Target, nucleoid-associated protein TM_0687 from Thermotoga maritima: MKKIKSFGGKSLGGGKQEKILKDFARMQEELQKKIQELEESFSQIEVEASVGGGAVRIVATCDRRVKDIEIDEDLKEDFDTLKDLLIAGMNEVMEKIEKRREEEMSKITQQFGIPGLM

Starting minibinder: DEVVKEFLKKLEELAEKLAPKRPKKVKEFFKSFTEKFKKIVKENDLSPEFVAKLLAIATNIFRKIAKVAQ

A model of the two together, with the target as the first chain:
């Protein structure tokens, strides 16, 4: 249906299309800024795991780096237990990192996607 | 318009390509954004040239989110 639909948009449609484009471009700018700020903040967001009743404690940051490991002196004499607790603690902090990153990202996507901005 | 339909399909395909390795909320964002994108294009009878510009913007948004949510 060429005649009716294609031409309601000349002057008026051009202004409407331009507003839609400007709204998209502004959303893109705002979203990119928020994501960049989040990505830069991950090194400041800490998670921790305490395993073996506190015999091993691991602290990591959400940019996926281990910050600190504390080990009970008693484990110096039990290498197999130390290895098991390190594995458990590392796996736990990795899970906490991914959960925390997901939570922070969902705050951003909730602002820009689900409320029906478009 | 066949060109506009192709552009909408490209966004759907990008959403499907980027979704499998991402958290549930990011997958929901891709789907919701895509549905709203299609609605805006259809309801405003947007020209193919204009849809292409919007598609480029949407593509940049999806890729940036996918990169951080990886």
């Amino acid at each position: 249906m060429k005649k009716i639909k294609s031409f309601g948009g000349k002057s008026l449609g051009g202004g409407k299309q331009e507003k839609i484009l400007k709204d998209f471009a502004r959303m893109q700018e705002e979203l990119q800024k928020k994501i960049q700020e989040l990505e830069e903040s991950f090194s400041q967001i800490e998670v921790e795991a305490s395993v073996g009743g506190g015999a091993v404690r691991i602290v990591a940051t959400c940019d996926r780096r281990v910050k600190d490991i504390e080990i009970d002196e008693d484990l110096k004499e039990d290498f197999d237990t130390l290895k098991d607790l390190l594995i458990a603690g590392m796996n736990e902090v990795m899970e906490k990192i991914e959960k925390r990153r997901e939570e922070e990202m969902s705050k951003i996507t909730q602002q820009f996607g689900i409320p029906g901005l478009m | 318009d066949e060109v506009v339909k192709e552009f909408l399909k490209k966004l759907e395909e990008l959403a499907e390509k980027l979704a499998p390795k991402r958290p549930k909320k990011v997958k929901e964002f891709f789907k919701s954004f895509t549905e709203k994108f299609k609605k805006i294009v259809k309801e405003n009878d947007l020209s193919p040239e204009f849809v292409a510009k919007l598609l480029a913007i949407a593509t940049n948004i999806f890729r940036k989110i996918a990169k951080v949510a990886q």

All structures and binding effects here are computed predictions, not measurements.

## Trial 1: Leu46Ile and Ile65Glu

The binder's loop residue Leu46 rests against target Gln17, and Ile65 in helix 3 against target Leu31 and Thr109. Predicted binding under Leu46Ile and Ile65Glu is severely impaired. No reliable bound structure emerges. Burying a charge beside Leu31 is a plausible cause, but neither edit is tested alone.

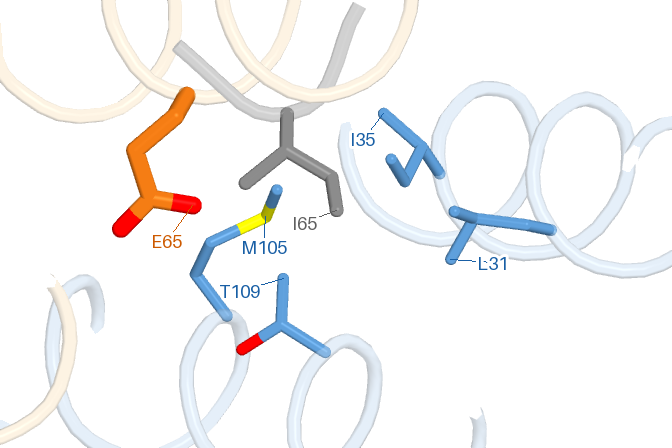
Ile65Glu near target Leu31, Ile35, Met105 and Thr109, with the old side chain gray, the new one orange and target residues blue. Only one of the repeated predictions is pictured each time, with dashes for its possible hydrogen bonds; a bond that most other predictions lack is treated as absent in the text.

## Trial 2: Ser47Ile

Ser47, in the same binder loop, only grazes target Gln17. Predicted affinity with Ser47Ile is essentially unaltered. Isoleucine stays just as peripheral, so its added hydrophobic surface probably goes unused.

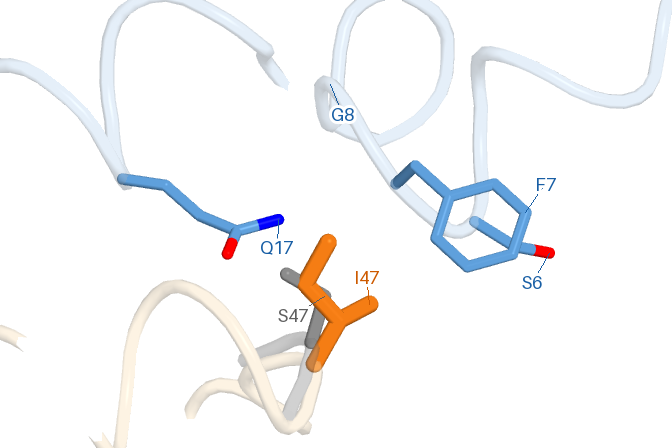
Ser47Ile with target Ser6, Phe7, Gly8 and Gln17.

## Trial 3: Phe50Ile and Leu54Met

In binder helix 3, Phe50 contacts target Gln17 and Leu21, while Leu54 contacts target Ile20, Leu21 and Phe24. Carrying Phe50Ile and Leu54Met, the binder is predicted to outperform the starting design, and it becomes the current lead.

Ile50 keeps both partners, while Met54 retains only Phe24. In the binder's loop, Asp45 gains a backbone hydrogen bond to target Gln17, and Leu46 reaches target Ile20. A smaller residue at 50 and a more flexible one at 54 may let the loop settle closer, though their contributions cannot be separated.

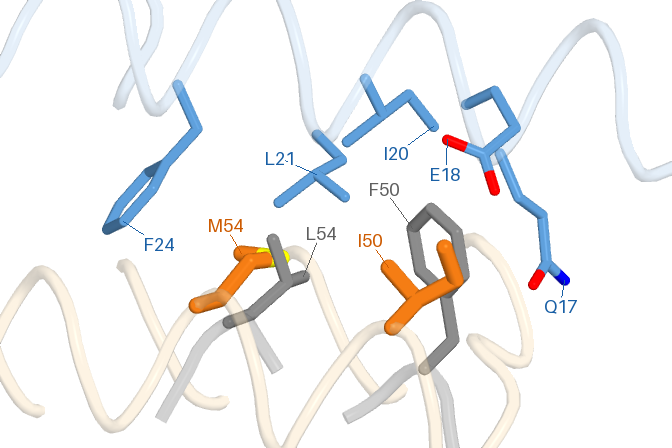
Phe50Ile and Leu54Met with target Gln17, Glu18, Ile20, Leu21 and Phe24.

## Trial 4: Val26Ile and Ala58Val

Val26 in binder helix 2 lightly brushes target Met105, as Ala58 in helix 3 does target Phe24. With Val26Ile and Ala58Val applied, binding is predicted to be reduced. Both larger residues now press on those partners, but the binder's Ser47 loses a hydrogen bond to target Gln17. The extra bulk may nudge the helices out of position.

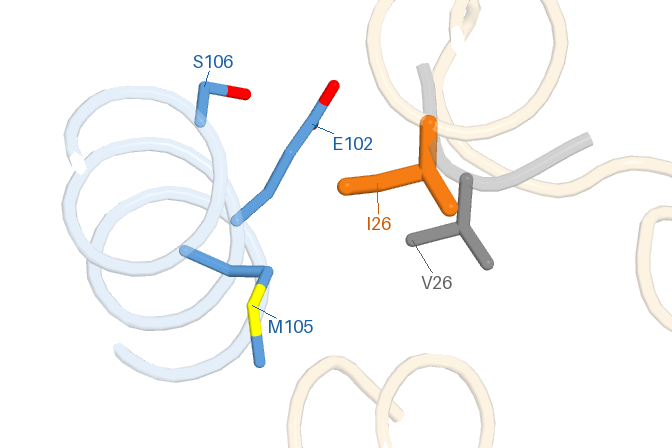
Val26Ile with target Glu102, Met105 and Ser106.

## Trial 5: Phe29Met

Phe29 in binder helix 2 lies against target Thr109 and Gly113. Relative to the current lead, Phe29Met is expected to disfavor complex formation. Methionine keeps Thr109 but loses Gly113. A flat ring probably covers the backbone exposed at glycine better than a narrow chain can.

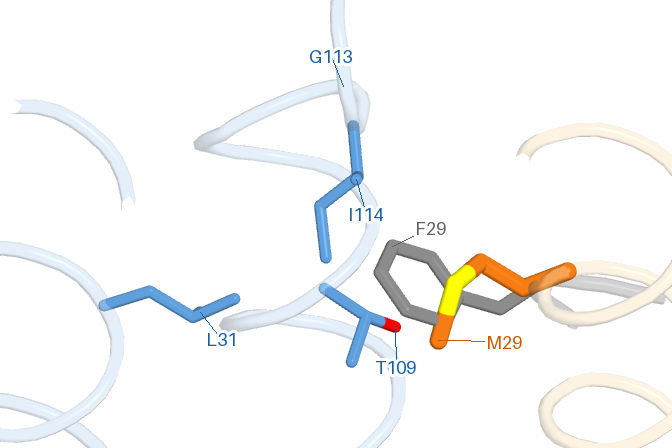
Phe29Met with target Leu31, Thr109, Gly113 and Ile114.

## Trial 6: Ala69Asp

Ala69, at the end of binder helix 3, makes slight contact with target Met105. Modelled binding under Ala69Asp is impaired. Aspartate only skims target Arg64 and forms no salt bridge, so it may pay for a charge near nonpolar surface without compensation.

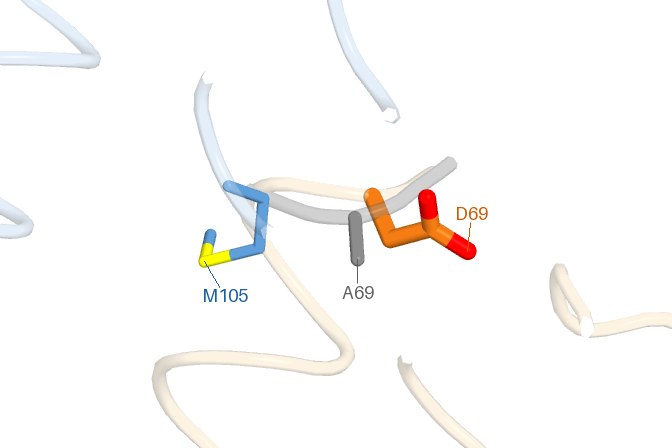
Ala69Asp beside target Met105.

## Trial 7: Pro23Ser

Pro23, in the binder loop before helix 2, leans on target Glu102. Computed affinity with Pro23Ser is about the same. Serine keeps that contact, suggesting that the proline ring is dispensable.

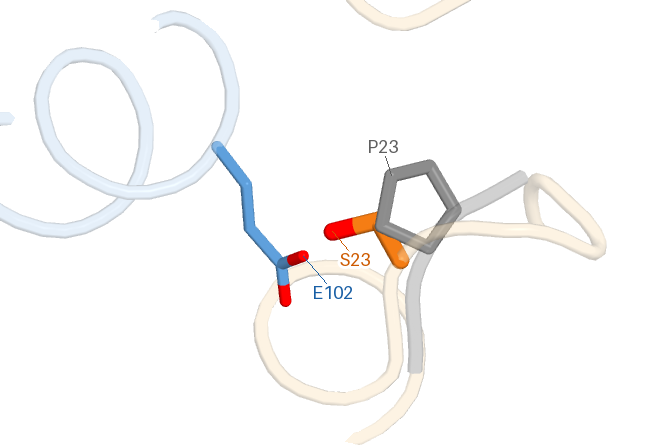
Pro23Ser beside target Glu102.

## Trial 8: Ile57Lys

Ile57 in binder helix 3 sits against target Phe24, Ala25 and Gln28. The binder carrying Ile57Lys is predicted to outperform the current lead and replaces it.

Lysine keeps all three partners and adds no salt bridge. Nearby, binder Ile61 now meets target Gln28, and binder Phe33 meets target Met27. Lysine's hydrocarbon stem may supply the packing while its charged tip suits a partly exposed site, but the contacts alone do not explain the gain.

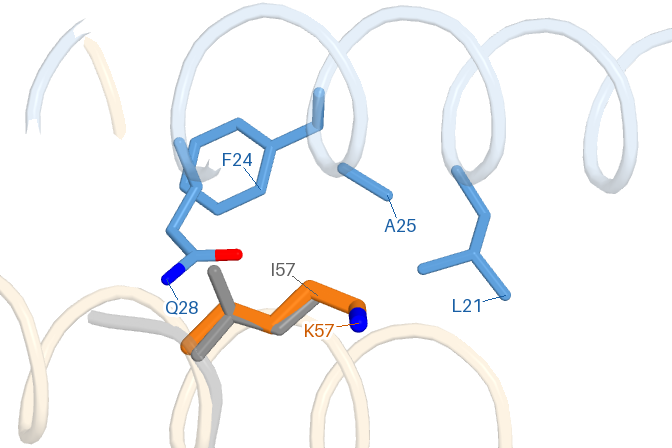
Ile57Lys with target Leu21, Phe24, Ala25 and Gln28.

## Trial 9: Pro23Ser

The binder's loop residue Pro23 still contacts target Glu102 in the current lead, which now includes Lys57. With Pro23Ser applied, predicted binding is maintained. This time serine hardly reaches Glu102, implying that the contact contributes little.

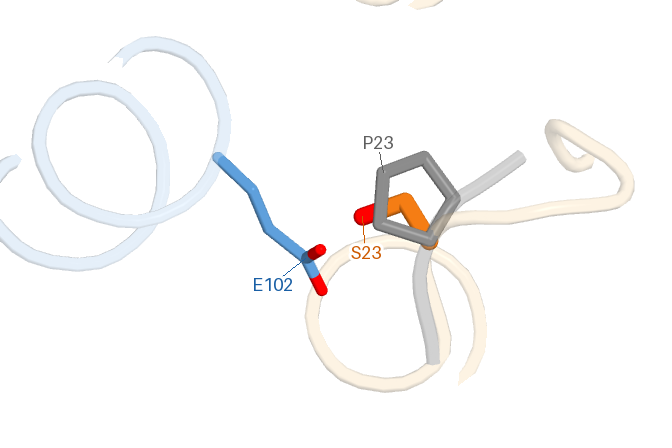
Pro23Ser next to target Glu102.

## Trial 10: Ile61Thr

Ile61 in binder helix 3 nestles among target Met27, Gln28 and Leu31. Ile61Thr is expected to leave complex formation largely unaffected. Threonine loses Met27, keeps Leu31 and hydrogen-bonds to target Gln28 and Gln32. At this partly polar site, the new bonds may offset the lost packing.

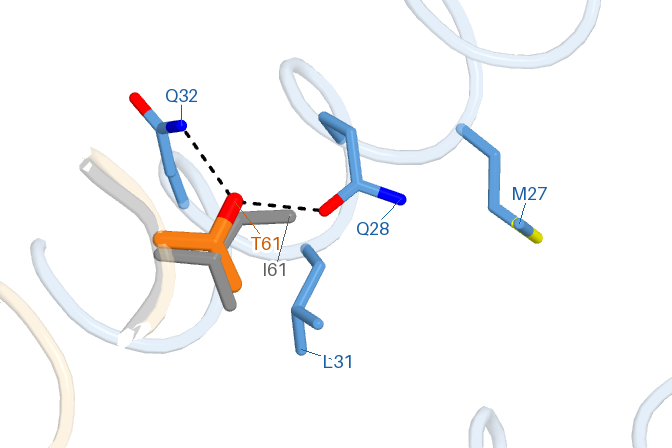
Ile61Thr with target Met27, Gln28, Leu31 and Gln32.

## Trial 11: Lys36Leu and Lys64Leu

Lys36 in binder helix 2 touches target Met118. Lys64 in helix 3 lies along target Ile35, hydrogen-bonds to Gln36 and forms a salt bridge with Glu39. Predicted binding under Lys36Leu and Lys64Leu is preserved.

Leu36 only grazes target Ile114, while Leu64 gives up both polar bonds and rests on target Gln32 and Ile35. Those bonds may be worth little when exposed to water, though the two edits could mask each other.

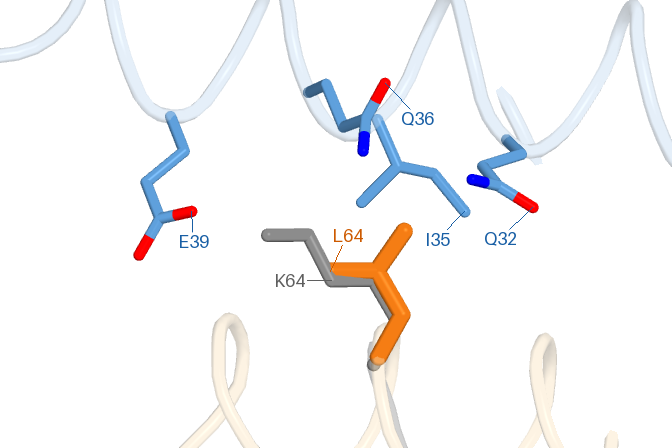
Lys64Leu with target Gln32, Ile35, Gln36 and Glu39.

## Trial 12: Ala58Val

Ala58 in binder helix 3 sits just within reach of target Phe24. Predicted affinity with Ala58Val alone is unaltered. Valine makes fuller contact with the ring, to no apparent benefit. This points toward Val26Ile or the combination as the problem in trial 4, although the lead has since changed.

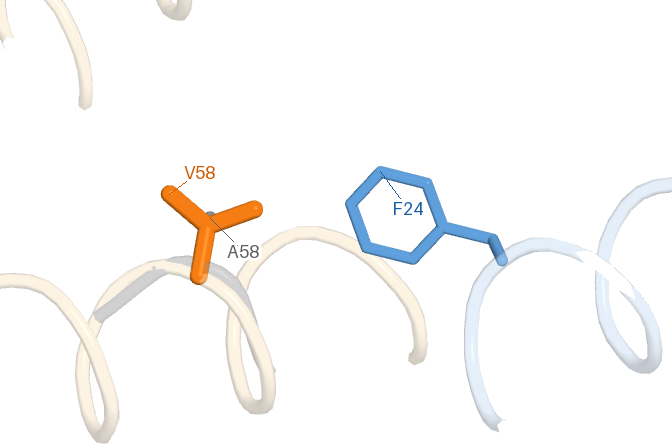
Ala58Val beside target Phe24.

## Trial 13: Phe29Leu and Ser47Thr

Phe29 in binder helix 2 covers target Thr109 and Gly113, and the loop's Ser47 makes a backbone hydrogen bond with target Gln17. With Phe29Leu and Ser47Thr, the binder is predicted to underperform the current lead.

Thr47 keeps the bond. Leu29 holds Thr109 but trades Gly113 for target Phe112. Given trials 2 and 5, losing the ring is the likelier cause, though it is not isolated here.

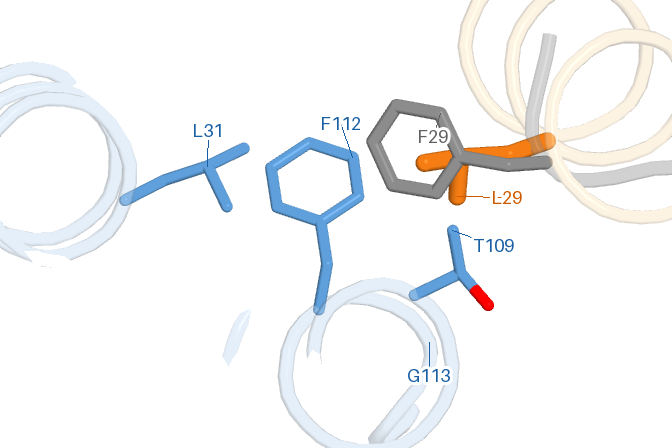
Phe29Leu with target Leu31, Thr109, Phe112 and Gly113.

## Trial 14: Phe33Gln

Phe33 in binder helix 2 contacts target Phe24, Met27 and Met118. With Phe33Gln applied, modelled binding is maintained. Glutamine leaves all three and only brushes target Phe112 and Gly113. Binder Phe29 and Ile65 both gain contact with target Leu31, which may compensate.

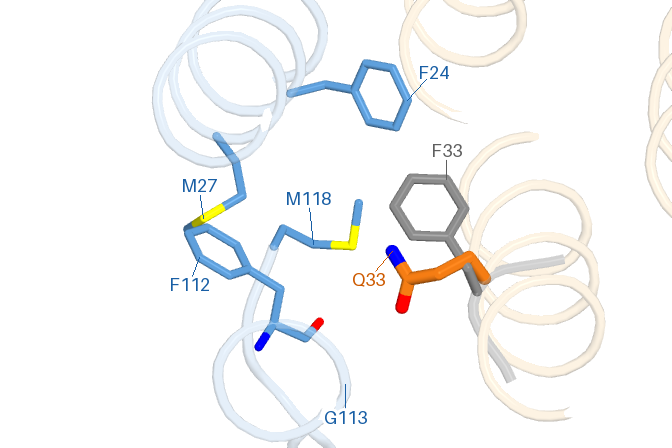
Phe33Gln with target Phe24, Met27, Phe112, Gly113 and Met118.

## Trial 15: Asp45Asn

The binder's loop residue Asp45 forms a backbone hydrogen bond with target Gln17. Asp45Asn is predicted to have no real effect on complex formation. The bond survives, so the side chain's charge appears unimportant.

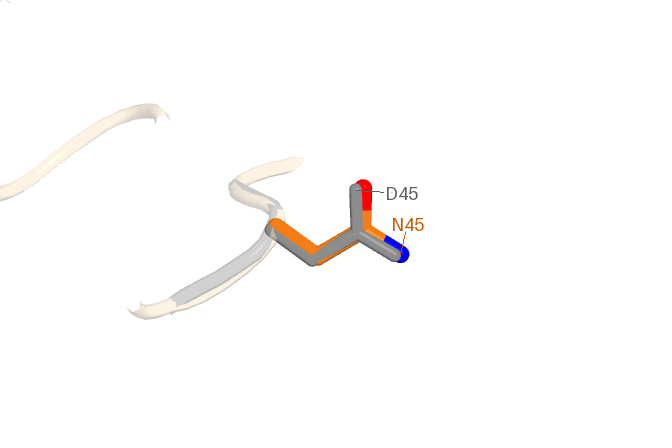
Asp45Asn, with no target residue close enough to be drawn.

## Trial 16: Ile40Met

Ile40 in binder helix 2 has only glancing contact with target Ile20. Computed binding under Ile40Met is preserved. The longer methionine reaches both Ile20 and target Met118, but the cost of ordering a flexible chain may cancel the benefit.

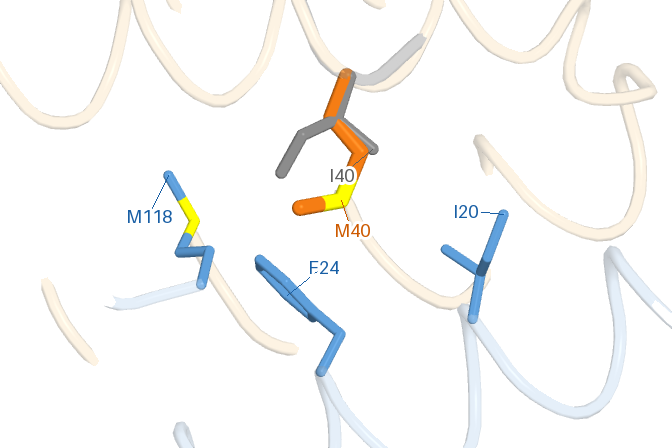
Ile40Met with target Ile20, Phe24 and Met118.

## Trial 17: Asn60Asp

Asn60 in binder helix 3 skims target Gln28 and Gln32. Expected affinity with Asn60Asp is unaltered. Aspartate gains a backbone hydrogen bond with Gln32, which probably adds little at the edge of the interface, where water competes.

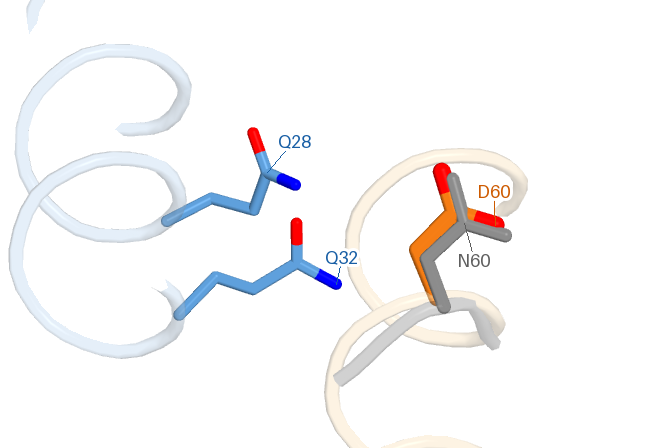
Asn60Asp with target Gln28 and Gln32.

## Trial 18: Val68Ile

Val68, near the end of binder helix 3, fits among target Ile35, Glu39, Phe42 and Met105, with a backbone hydrogen bond to Arg101. The binder carrying Val68Ile is predicted to underperform the current lead.

Isoleucine keeps these contacts and adds target Leu38. However, binder Lys64 loses its salt bridge to target Glu39, and binder Phe29 slips off target Gly113. The pocket may already be full, so that an extra carbon shifts the binder.

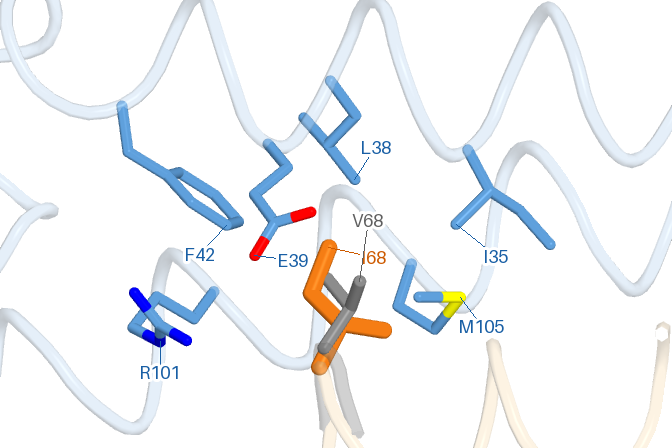
Val68Ile with target Ile35, Leu38, Glu39, Phe42, Arg101 and Met105.

## What the predictions favor

The best design overall comes from trial 8: DEVVKEFLKKLEELAEKLAPKRPKKVKEFFKSFTEKFKKIVKENDLSPEIVAKMLAKATNIFRKIAKVAQ

It carries Phe50Ile, Leu54Met and Ile57Lys, and is predicted to bind far better than the starting design, with a confidently modelled interface.

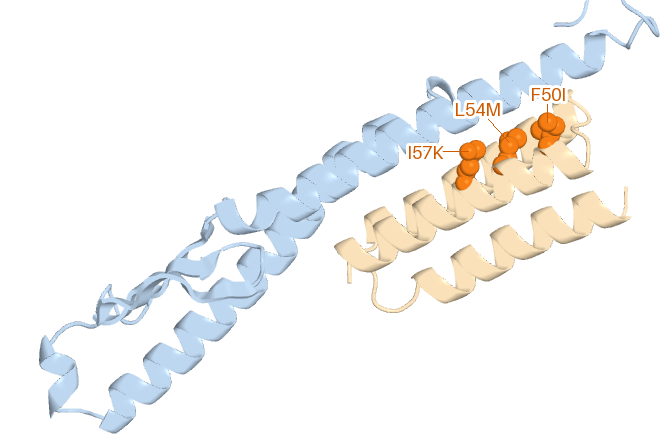
The final complex, with the target pale blue, the binder pale orange and side chains that differ from the start as orange spheres.

The predictions favor a mostly nonpolar face on binder helices 2 and 3, laid along the target from Gln17 to Phe42 and from Arg101 to Met118. In helix 3, they prefer isoleucine at 50 paired with methionine at 54, against target Leu21 and Phe24, and lysine at 57 beside target Gln28. Valine suits position 68, in the pocket by target Phe42, and position 65 is probably best kept hydrophobic. In helix 2, position 29 favors an aromatic ring over target Thr109 and Gly113.

The binder's loop residues 45 and 47 bond to target Gln17 through backbone hydrogen bonds and tolerate the substitutions tried alone. Positions 23, 33, 40, 58, 60 and 61 also accept their tested replacements without predicted gain.

The predictions argue against losing the ring at 29, enlarging 68, enlarging 26 and 58 together, and placing an acid at 69 or, probably, 65. Added contacts alone are a poor guide, since several edits make more of them and leave predicted binding unchanged or weaker.